The target is the damage-inducible protein DinB from a Chloroflexota bacterium: MNEVFLDLYKHNLWANQKLLAACESLPAEVLDADAKGTYGTIRDTLVHLLAAEGRYLSAISGQEQPPADALREGDFPGVAVLKNRARVSGTALRELAESAESNELMKIERGGEQFEIPLSIFFAQAINHATEHRSHVCTILTQQGIEPPRVDIWGYWETAESTGRAYRRSRR

The starting design is a 74-residue minibinder: MYGLKEELRKIFPNEKAVKVVFRAADGIADILFQGKTEEAKELAKRYLKKRGFNINDPEILRRVAKAINESFWQ

In silico complex, binder last:
Amino acid sequence: MNEVFLDLYKHNLWANQKLLAACESLPAEVLDADAKGTYGTIRDTLVHLLAAEGRYLSAISGQEQPPADALREGDFPGVAVLKNRARVSGTALRELAESAESNELMKIERGGEQFEIPLSIFFAQAINHATEHRSHVCTILTQQGIEPPRVDIWGYWETAESTGRAYRRSRR
Amino acid sequence: MYGLKEELRKIFPNEKAVKVVFRAADGIADILFQGKTEEAKELAKRYLKKRGFNINDPEILRRVAKAINESFWQ
């Protein structure tokens, strides 16, 4: 097990929960705000972030994940629904990261052609993708005059690790 | 970003249709990921029709599915 890999997935779960909690109280006009250089509105970006996480989880686990109901109808399911979805998918990804073998290859089909892609690339893409879109949401919040939550690794370590992981102090 | 909106603008001149497909894109991608291309096209057609866009041209639906698949499978 790669400890950096595990820390990234622990952070991912925490970061999504923190961002979604901050978004629960946003008025509709803020949820509908966007900015140049970002994915789209806050609401659309949150849906995409978690739908994509579900697809990466499906690819990594080899099991289908139920799509969010709003994705099939094009509707926003609400932040509370997304927060619960993020808890489920983030926990599942963290558990898979704990047991992952670094050299496993996945077979995928794209455009009628078959490819073999390292499992590690799917894990890396899931983290990279989530970081990018959390940044987009935070950028829009800032432009709306709203202080975004801290969702970086240092924020994670300062709050989650100081209360949860054993940290051995060296002698004085 | 991949630029899915820009690809959809090449397909649809109407920005409202672009927005409909863009918001449905993850649900369509989920079906495409399962290899169910024809089902994904029917889903796109249903969402557009629900919003007042009657798109029956198979080539337009194929281009939509291709654009979504390329933007989300990465």
């Amino acid at each position: 097990m790669n400890e950096v890999f595990l820390d990234l997935y622990k952070h991912n779960l925490w970061a999504n929960q923190k961002l979604l909690a901050a978004c629960e109280s946003l008025p509709a006009e803020v949820l509908d705000a966007d900015a140049k250089g970002t994915y789209g509105t806050i609401r659309d970006t949150l849906v995409h972030l978690l739908a994509a996480e579900g697809r990466y989880l499906s690819a990594i686990s080899g099991q289908e994940q139920p799509p969010a109901d709003a994705l099939r109808e094009g509707d926003f399911p609400g932040v509370a629904v997304l927060k619960n979805r993020a808890r489920v998918s983030g926990t599942a990804l963290r558990e898979l990261a704990e047991s992952a073998e670094s050299n496993e290859l996945m077979k995928i089909e794209r455009g009628g052609e078959q490819f073999e892609i390292p499992l590690s690339i799917f894990f890396a893409q899931a983290i990279n993708h989530a970081t990018e879109h959390r940044s987009h949401v935070c950028t829009i919040l800032t432009q709306q005059g709203i202080e975004p939550p801290r969702v970086d690794i240092w924020g994670y370590w300062e709050t989650a690790e100081s209360t949860g992981r054993a940290y051995r102090r060296s002698r004085r | 970003m991949y630029g899915l909106k820009e690809e959809l603008r090449k397909i649809f001149p109407n920005e409202k249709a672009v927005k409909v497909v863009f918001r449905a894109a993850d649900g369509i991608a989920d079906i495409l990921f399962q290899g169910k291309t024809e089902e994904a096209k029917e889903l796109a057609k249903r969402y557009l029709k629900k919003r007042g866009f009657n798109i029956n041209d198979p080539e337009i639906l194929r281009r939509v599915a291709k654009a979504i698949n390329e933007s989300f499978w990465q």

The site on DinB is largely helical, with D44, H48 and R55 facing the binder's second helix. Around them lie target loops carrying Y39, R72 and E73, while the binder's tail reaches toward target R110 and F122.

All structures and binding changes here come from computation, and none was measured. Each round compares a variant with the template, the best design so far, and substitutions always refer to the binder.

What does F72I do in the binder's fourth helix? The phenylalanine rests against target H48 and R55.

Result: Predicted affinity increases, and F72I joins the template. I72 makes a backbone hydrogen bond with target R55. Binder W73 trades target I108 for Y56, and binder F33 reaches target S58, so the smaller side chain may let its neighbours settle differently.

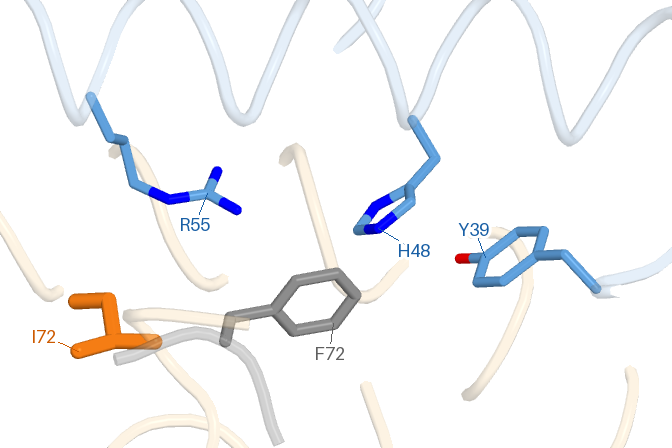
F72I near target Y39, H48 and R55, with the old side chain gray, the new one orange and target residues blue. Here and below, any dashes link polar atoms that lie close in one sampled model; the text counts only contacts that most of the models share.

How does D26H fare in the second helix? The aspartate hydrogen-bonds to target H48, touches A51, and holds R55 through a salt bridge and a backbone hydrogen bond.

Result: Predicted affinity is far lower, so D26 stays. The variant cannot be placed reliably on the target. Histidine is bulkier and lacks the negative charge, which probably disrupts the polar network around target R55.

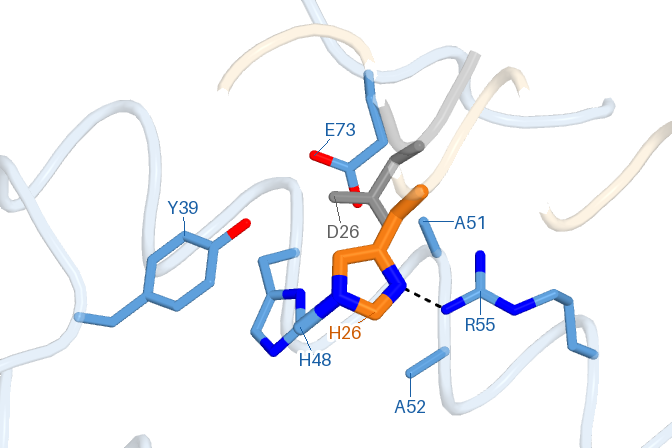
D26H among target Y39, H48, A51, A52, R55 and E73.

What happens with A24T? This second-helix alanine only grazes target G74.

Result: The substitution is predicted to diminish binding and is dropped. No dependable bound arrangement emerges, so contacts cannot explain the loss. Threonine's branched side chain may crowd the spot or suit the helix less well.

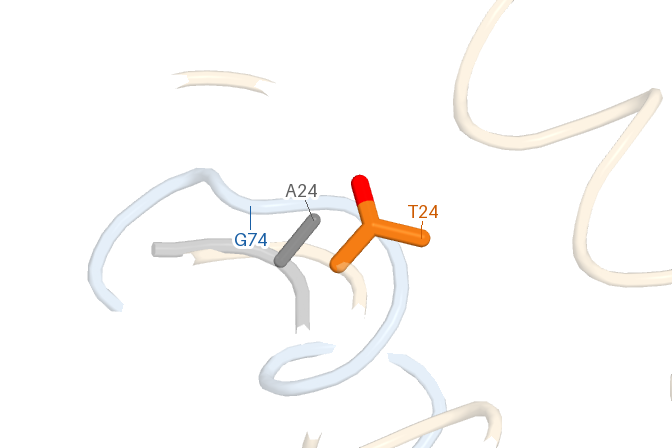
A24T beside target G74.

Does L43M matter in the third helix, where leucine lies against target R72?

Result: Predicted affinity is about the same, and the template keeps leucine. Methionine retains the contact and also reaches target E73, suggesting that either hydrophobic chain can lie along this loop.

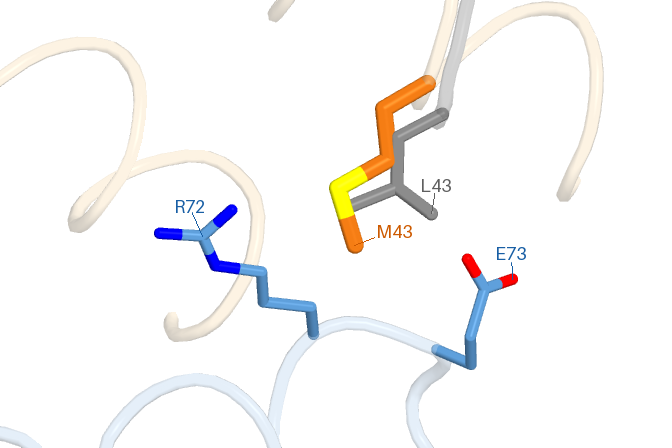
L43M with target R72 and E73.

What about L43P together with Q74F? L43 leans on target R72, while Q74, the binder's last residue, forms backbone hydrogen bonds with target H48 and H129.

Result: Predicted affinity decreases, and neither is kept. The variant's placement is uncertain. Proline tends to break helices, making it a plausible cause, but this round does not separate the substitutions.

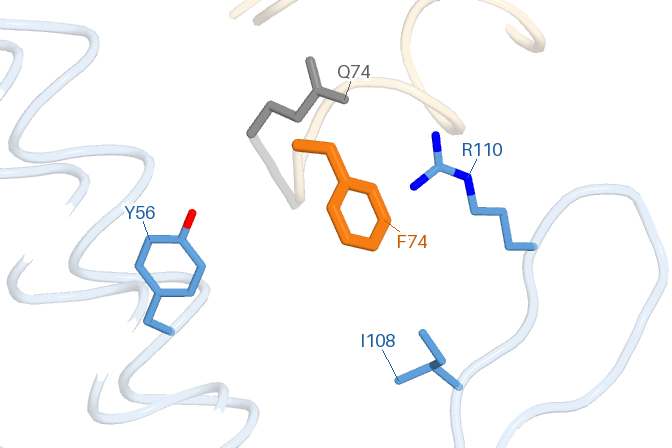
Q74F, with the variant laid onto the earlier design's pose, near target Y56, I108 and R110.

How do Y2F and E70D play out as a pair? Y2, in the opening loop, has no consistent target partner at this stage, and E70, in the fourth helix, just brushes target R110.

Result: Predicted affinity is essentially unchanged, and the template stands. F2 also lacks a steady partner, and D70 skims target G111. Both are conservative changes at the margin, which may be why they matter little.

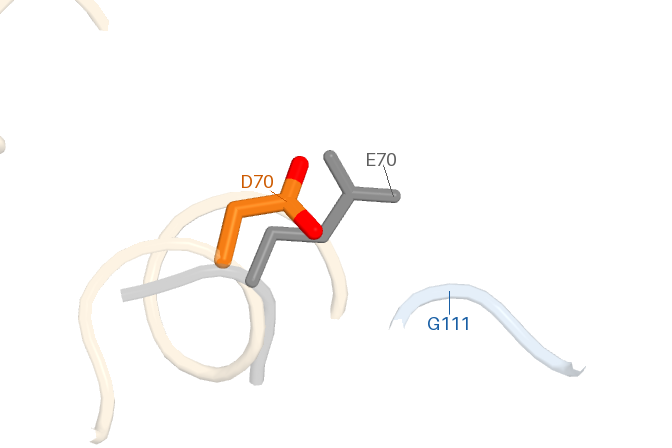
E70D next to target G111.

What comes of W73F in the binder's tail? The tryptophan nestles against target R55, Y56, A59 and F122, with a backbone hydrogen bond to Y56.

Result: Predicted affinity holds level, and W73 remains. Phenylalanine reproduces those contacts, while binder I72 picks up target R110. A smaller aromatic side chain seems sufficient for this patch.

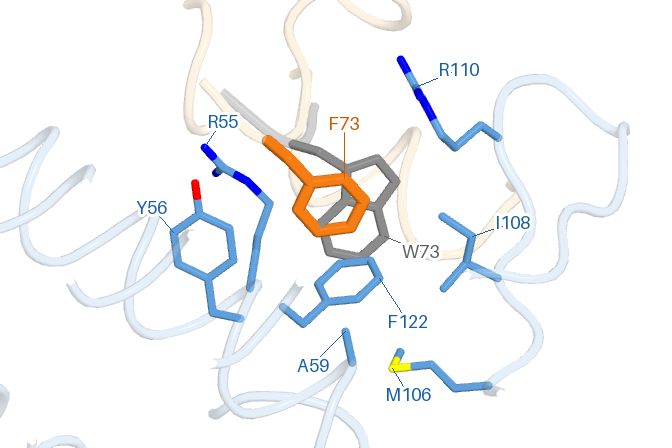
W73F amid target R55, Y56, A59, M106, I108, R110 and F122.

What if M1F and F33Q arrive together? The N-terminal methionine touches target Y39 and H48, and F33, in the second helix, covers target R55, S58 and A59.

Result: The pair is predicted to boost binding, and both enter the template. F1 keeps methionine's partners. Q33 lies along target R55 and hydrogen-bonds to its backbone and to target Q65, which also gains a hydrogen bond with binder D30. Binder I72 and Q74 lose backbone hydrogen bonds to target R55 and H48, respectively. Glutamine's amide plausibly suits this polar edge, though the credit cannot be assigned to either substitution alone.

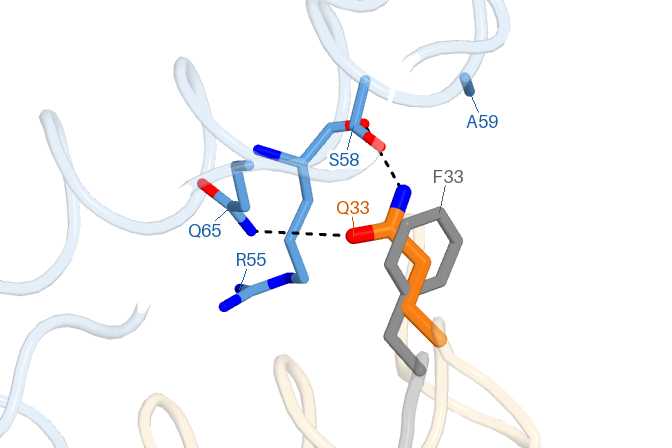
F33Q with target R55, S58, A59 and Q65.

Where does F22W lead? This second-helix phenylalanine sits against target Y39.

Result: Predicted affinity is higher, and W22 is carried forward. Tryptophan spans target Y39 and D44, and the backbone hydrogen bonds lost in the previous round return. The broader ring probably helps by covering more surface.

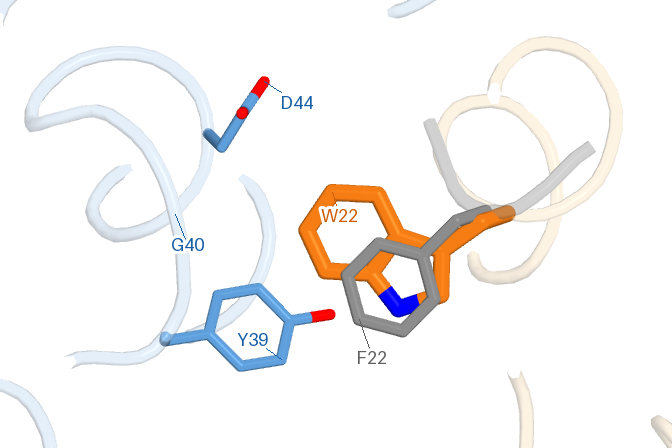
F22W beside target Y39, G40 and D44.

What is the effect of F1I? In the current template, the phenylalanine rests on target H48.

Result: Predicted affinity decreases, so F1 stays. Isoleucine still touches target H48 and adds a backbone hydrogen bond to Y39, so the contacts alone do not explain the drop. A flat ring may fit against histidine better than a branched chain does.

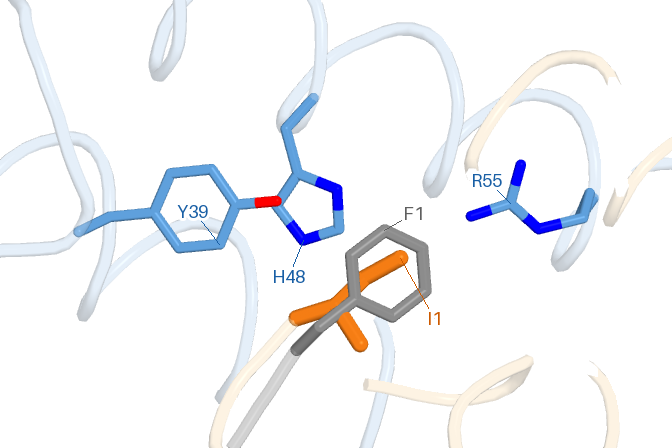
F1I near target Y39, H48 and R55.

How does the third helix take Y47V? The tyrosine currently lies against target E73.

Result: Valine is predicted to boost binding and becomes part of the template. It preserves the contact, while binder A24 now meets target E73, binder I31 meets target R72, and binder F1 gains a backbone hydrogen bond to target H48. Removing bulk may let the target loop draw closer to the second helix.

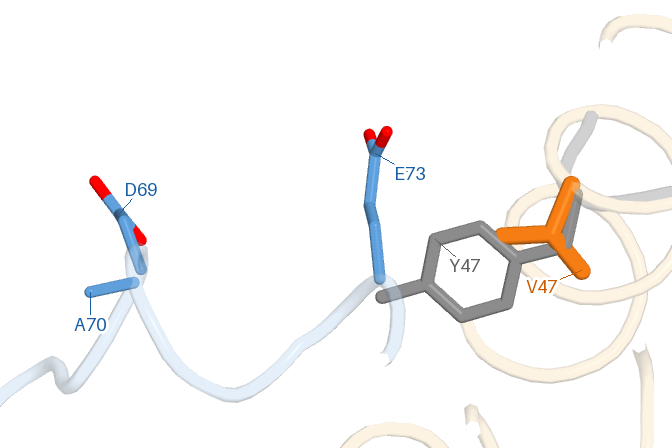
Y47V with target D69, A70 and E73.

What do Q33R and I72V do in combination? Q33 hydrogen-bonds to target Q65 and the backbone of R55, and I72 has its own backbone hydrogen bond with that arginine.

Result: Predicted affinity is lower, and both are set aside. V72 keeps its bond, and R33 touches target R55, S58 and A59 and forms a salt bridge with E64. However, the hydrogen bonds from binder D30 to target Q65 and binder F1 to target H48 disappear. These losses may outweigh the new charge pair, and either substitution could be responsible.

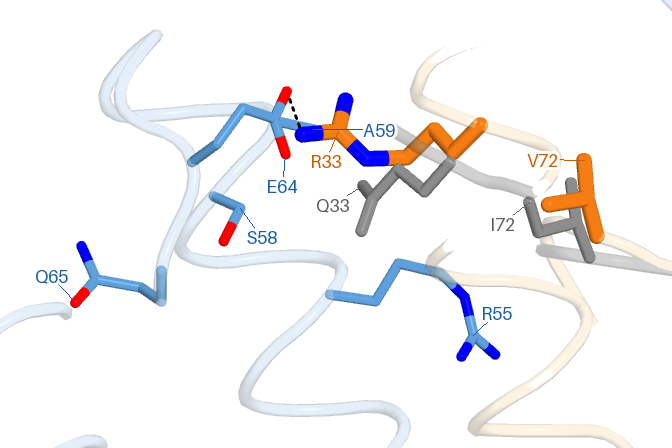
Q33R and I72V with target R55, S58, A59, E64 and Q65.

What follows from R23Y? This second-helix arginine forms a salt bridge with target D44.

Result: Predicted affinity decreases sharply, and R23 is retained. Tyrosine touches target D44 but cannot complement its charge, the likely reason for the loss. Binder A24 also parts from target E73.

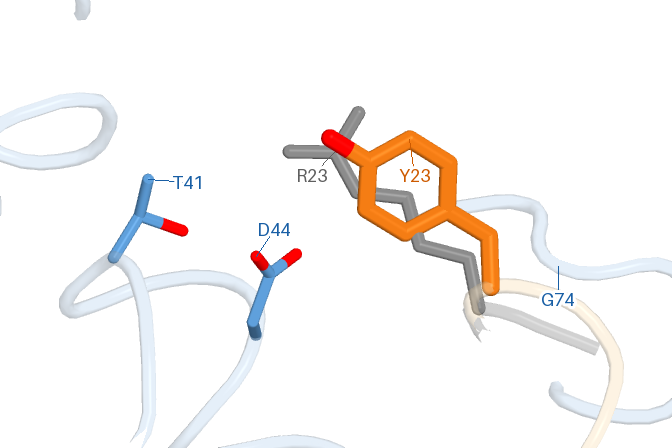
R23Y near target T41, D44 and G74.

How does N69H compare? The asparagine, in the fourth helix, makes no lasting contact with DinB.

Result: There is no appreciable change in predicted affinity, so N69 stays. Histidine comes only fleetingly near target E109, consistent with a peripheral position.

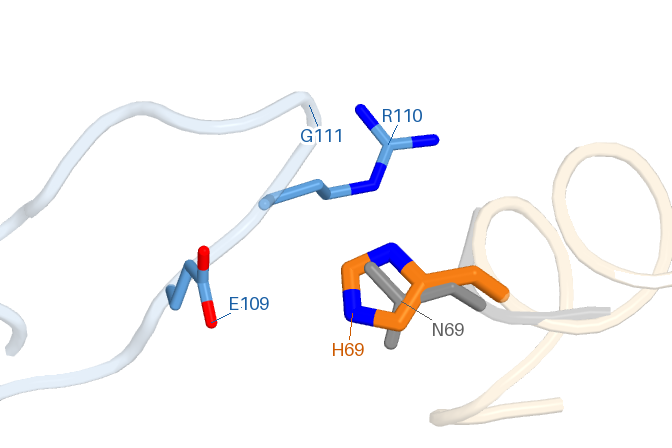
N69H alongside target E109, R110 and G111.

What does G27K bring? This second-helix glycine makes only glancing contact with target L71 and R72.

Result: Lysine is predicted to diminish binding and is not adopted. It reaches target E73, but binder A24 loses that partner, and target R72 loses both its contact with binder I31 and its salt bridge with binder E39. The long side chain probably wedges the loop away.

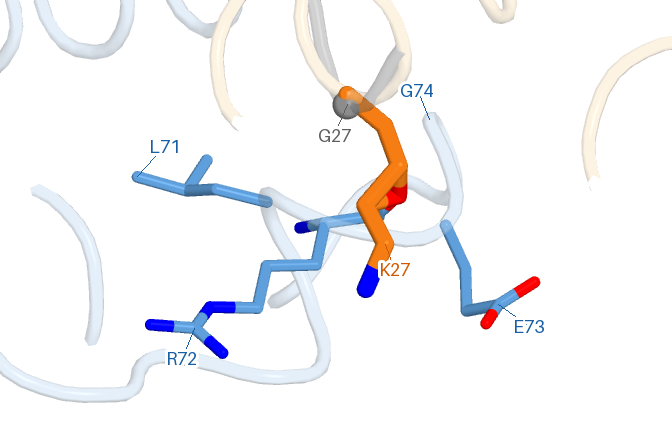
G27K by target L71, R72, E73 and G74.

And I31L, where the second-helix isoleucine leans against target R72?

Result: Predicted affinity is much the same, and I31 remains. Leucine finds no steady partner, and the links from binder E39 to target R72 and from binder F1's backbone hydrogen bond to target H48 are lost. Binder D30 settles against target R55, which may compensate.

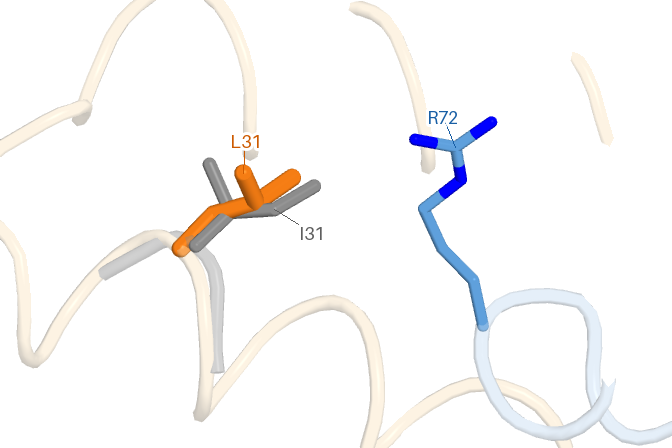
I31L next to target R72.

The best design overall carries M1F, F22W, F33Q, Y47V and F72I, and its predicted affinity is far higher than the starting design's: FYGLKEELRKIFPNEKAVKVVWRAADGIADILQQGKTEEAKELAKRVLKKRGFNINDPEILRRVAKAINESIWQ

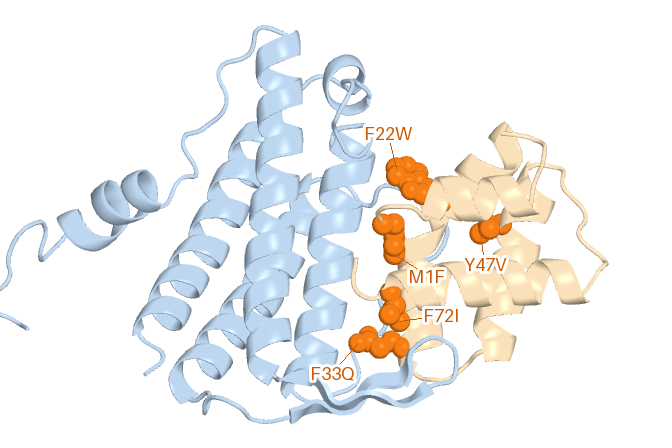
The whole final complex, with the target pale blue, the binder pale orange and side chains that differ from the start as orange spheres.

Against DinB, the predictions favor a helix that matches the site's charges. Binder R23 pairs with target D44, and binder D26 and D30 pair with target R55. Replacing R23 or D26 with a ring brings the largest predicted losses. Nearby, a neutral amide at binder position 33 fits the hydrogen bonding around target Q65, though it was never tested alone.

Around that polar centre, the predictions favor aromatic side chains: binder F1 on target H48, binder W22 across target Y39 and D44, and tryptophan or phenylalanine at binder position 73 against target Y56, A59 and F122. Compact, branched hydrophobic residues do better than aromatics at binder positions 47 (valine) and 72 (isoleucine).

The target's R72 and E73 loop appears to want both room and complementary charge. Binder E39 pairs with the arginine, binder R46 and K50 pair with the glutamate, and small residues at binder positions 24 and 27 leave space for a close approach. The predictions argue against adding bulk at those two positions and, more tentatively, against proline in the third helix.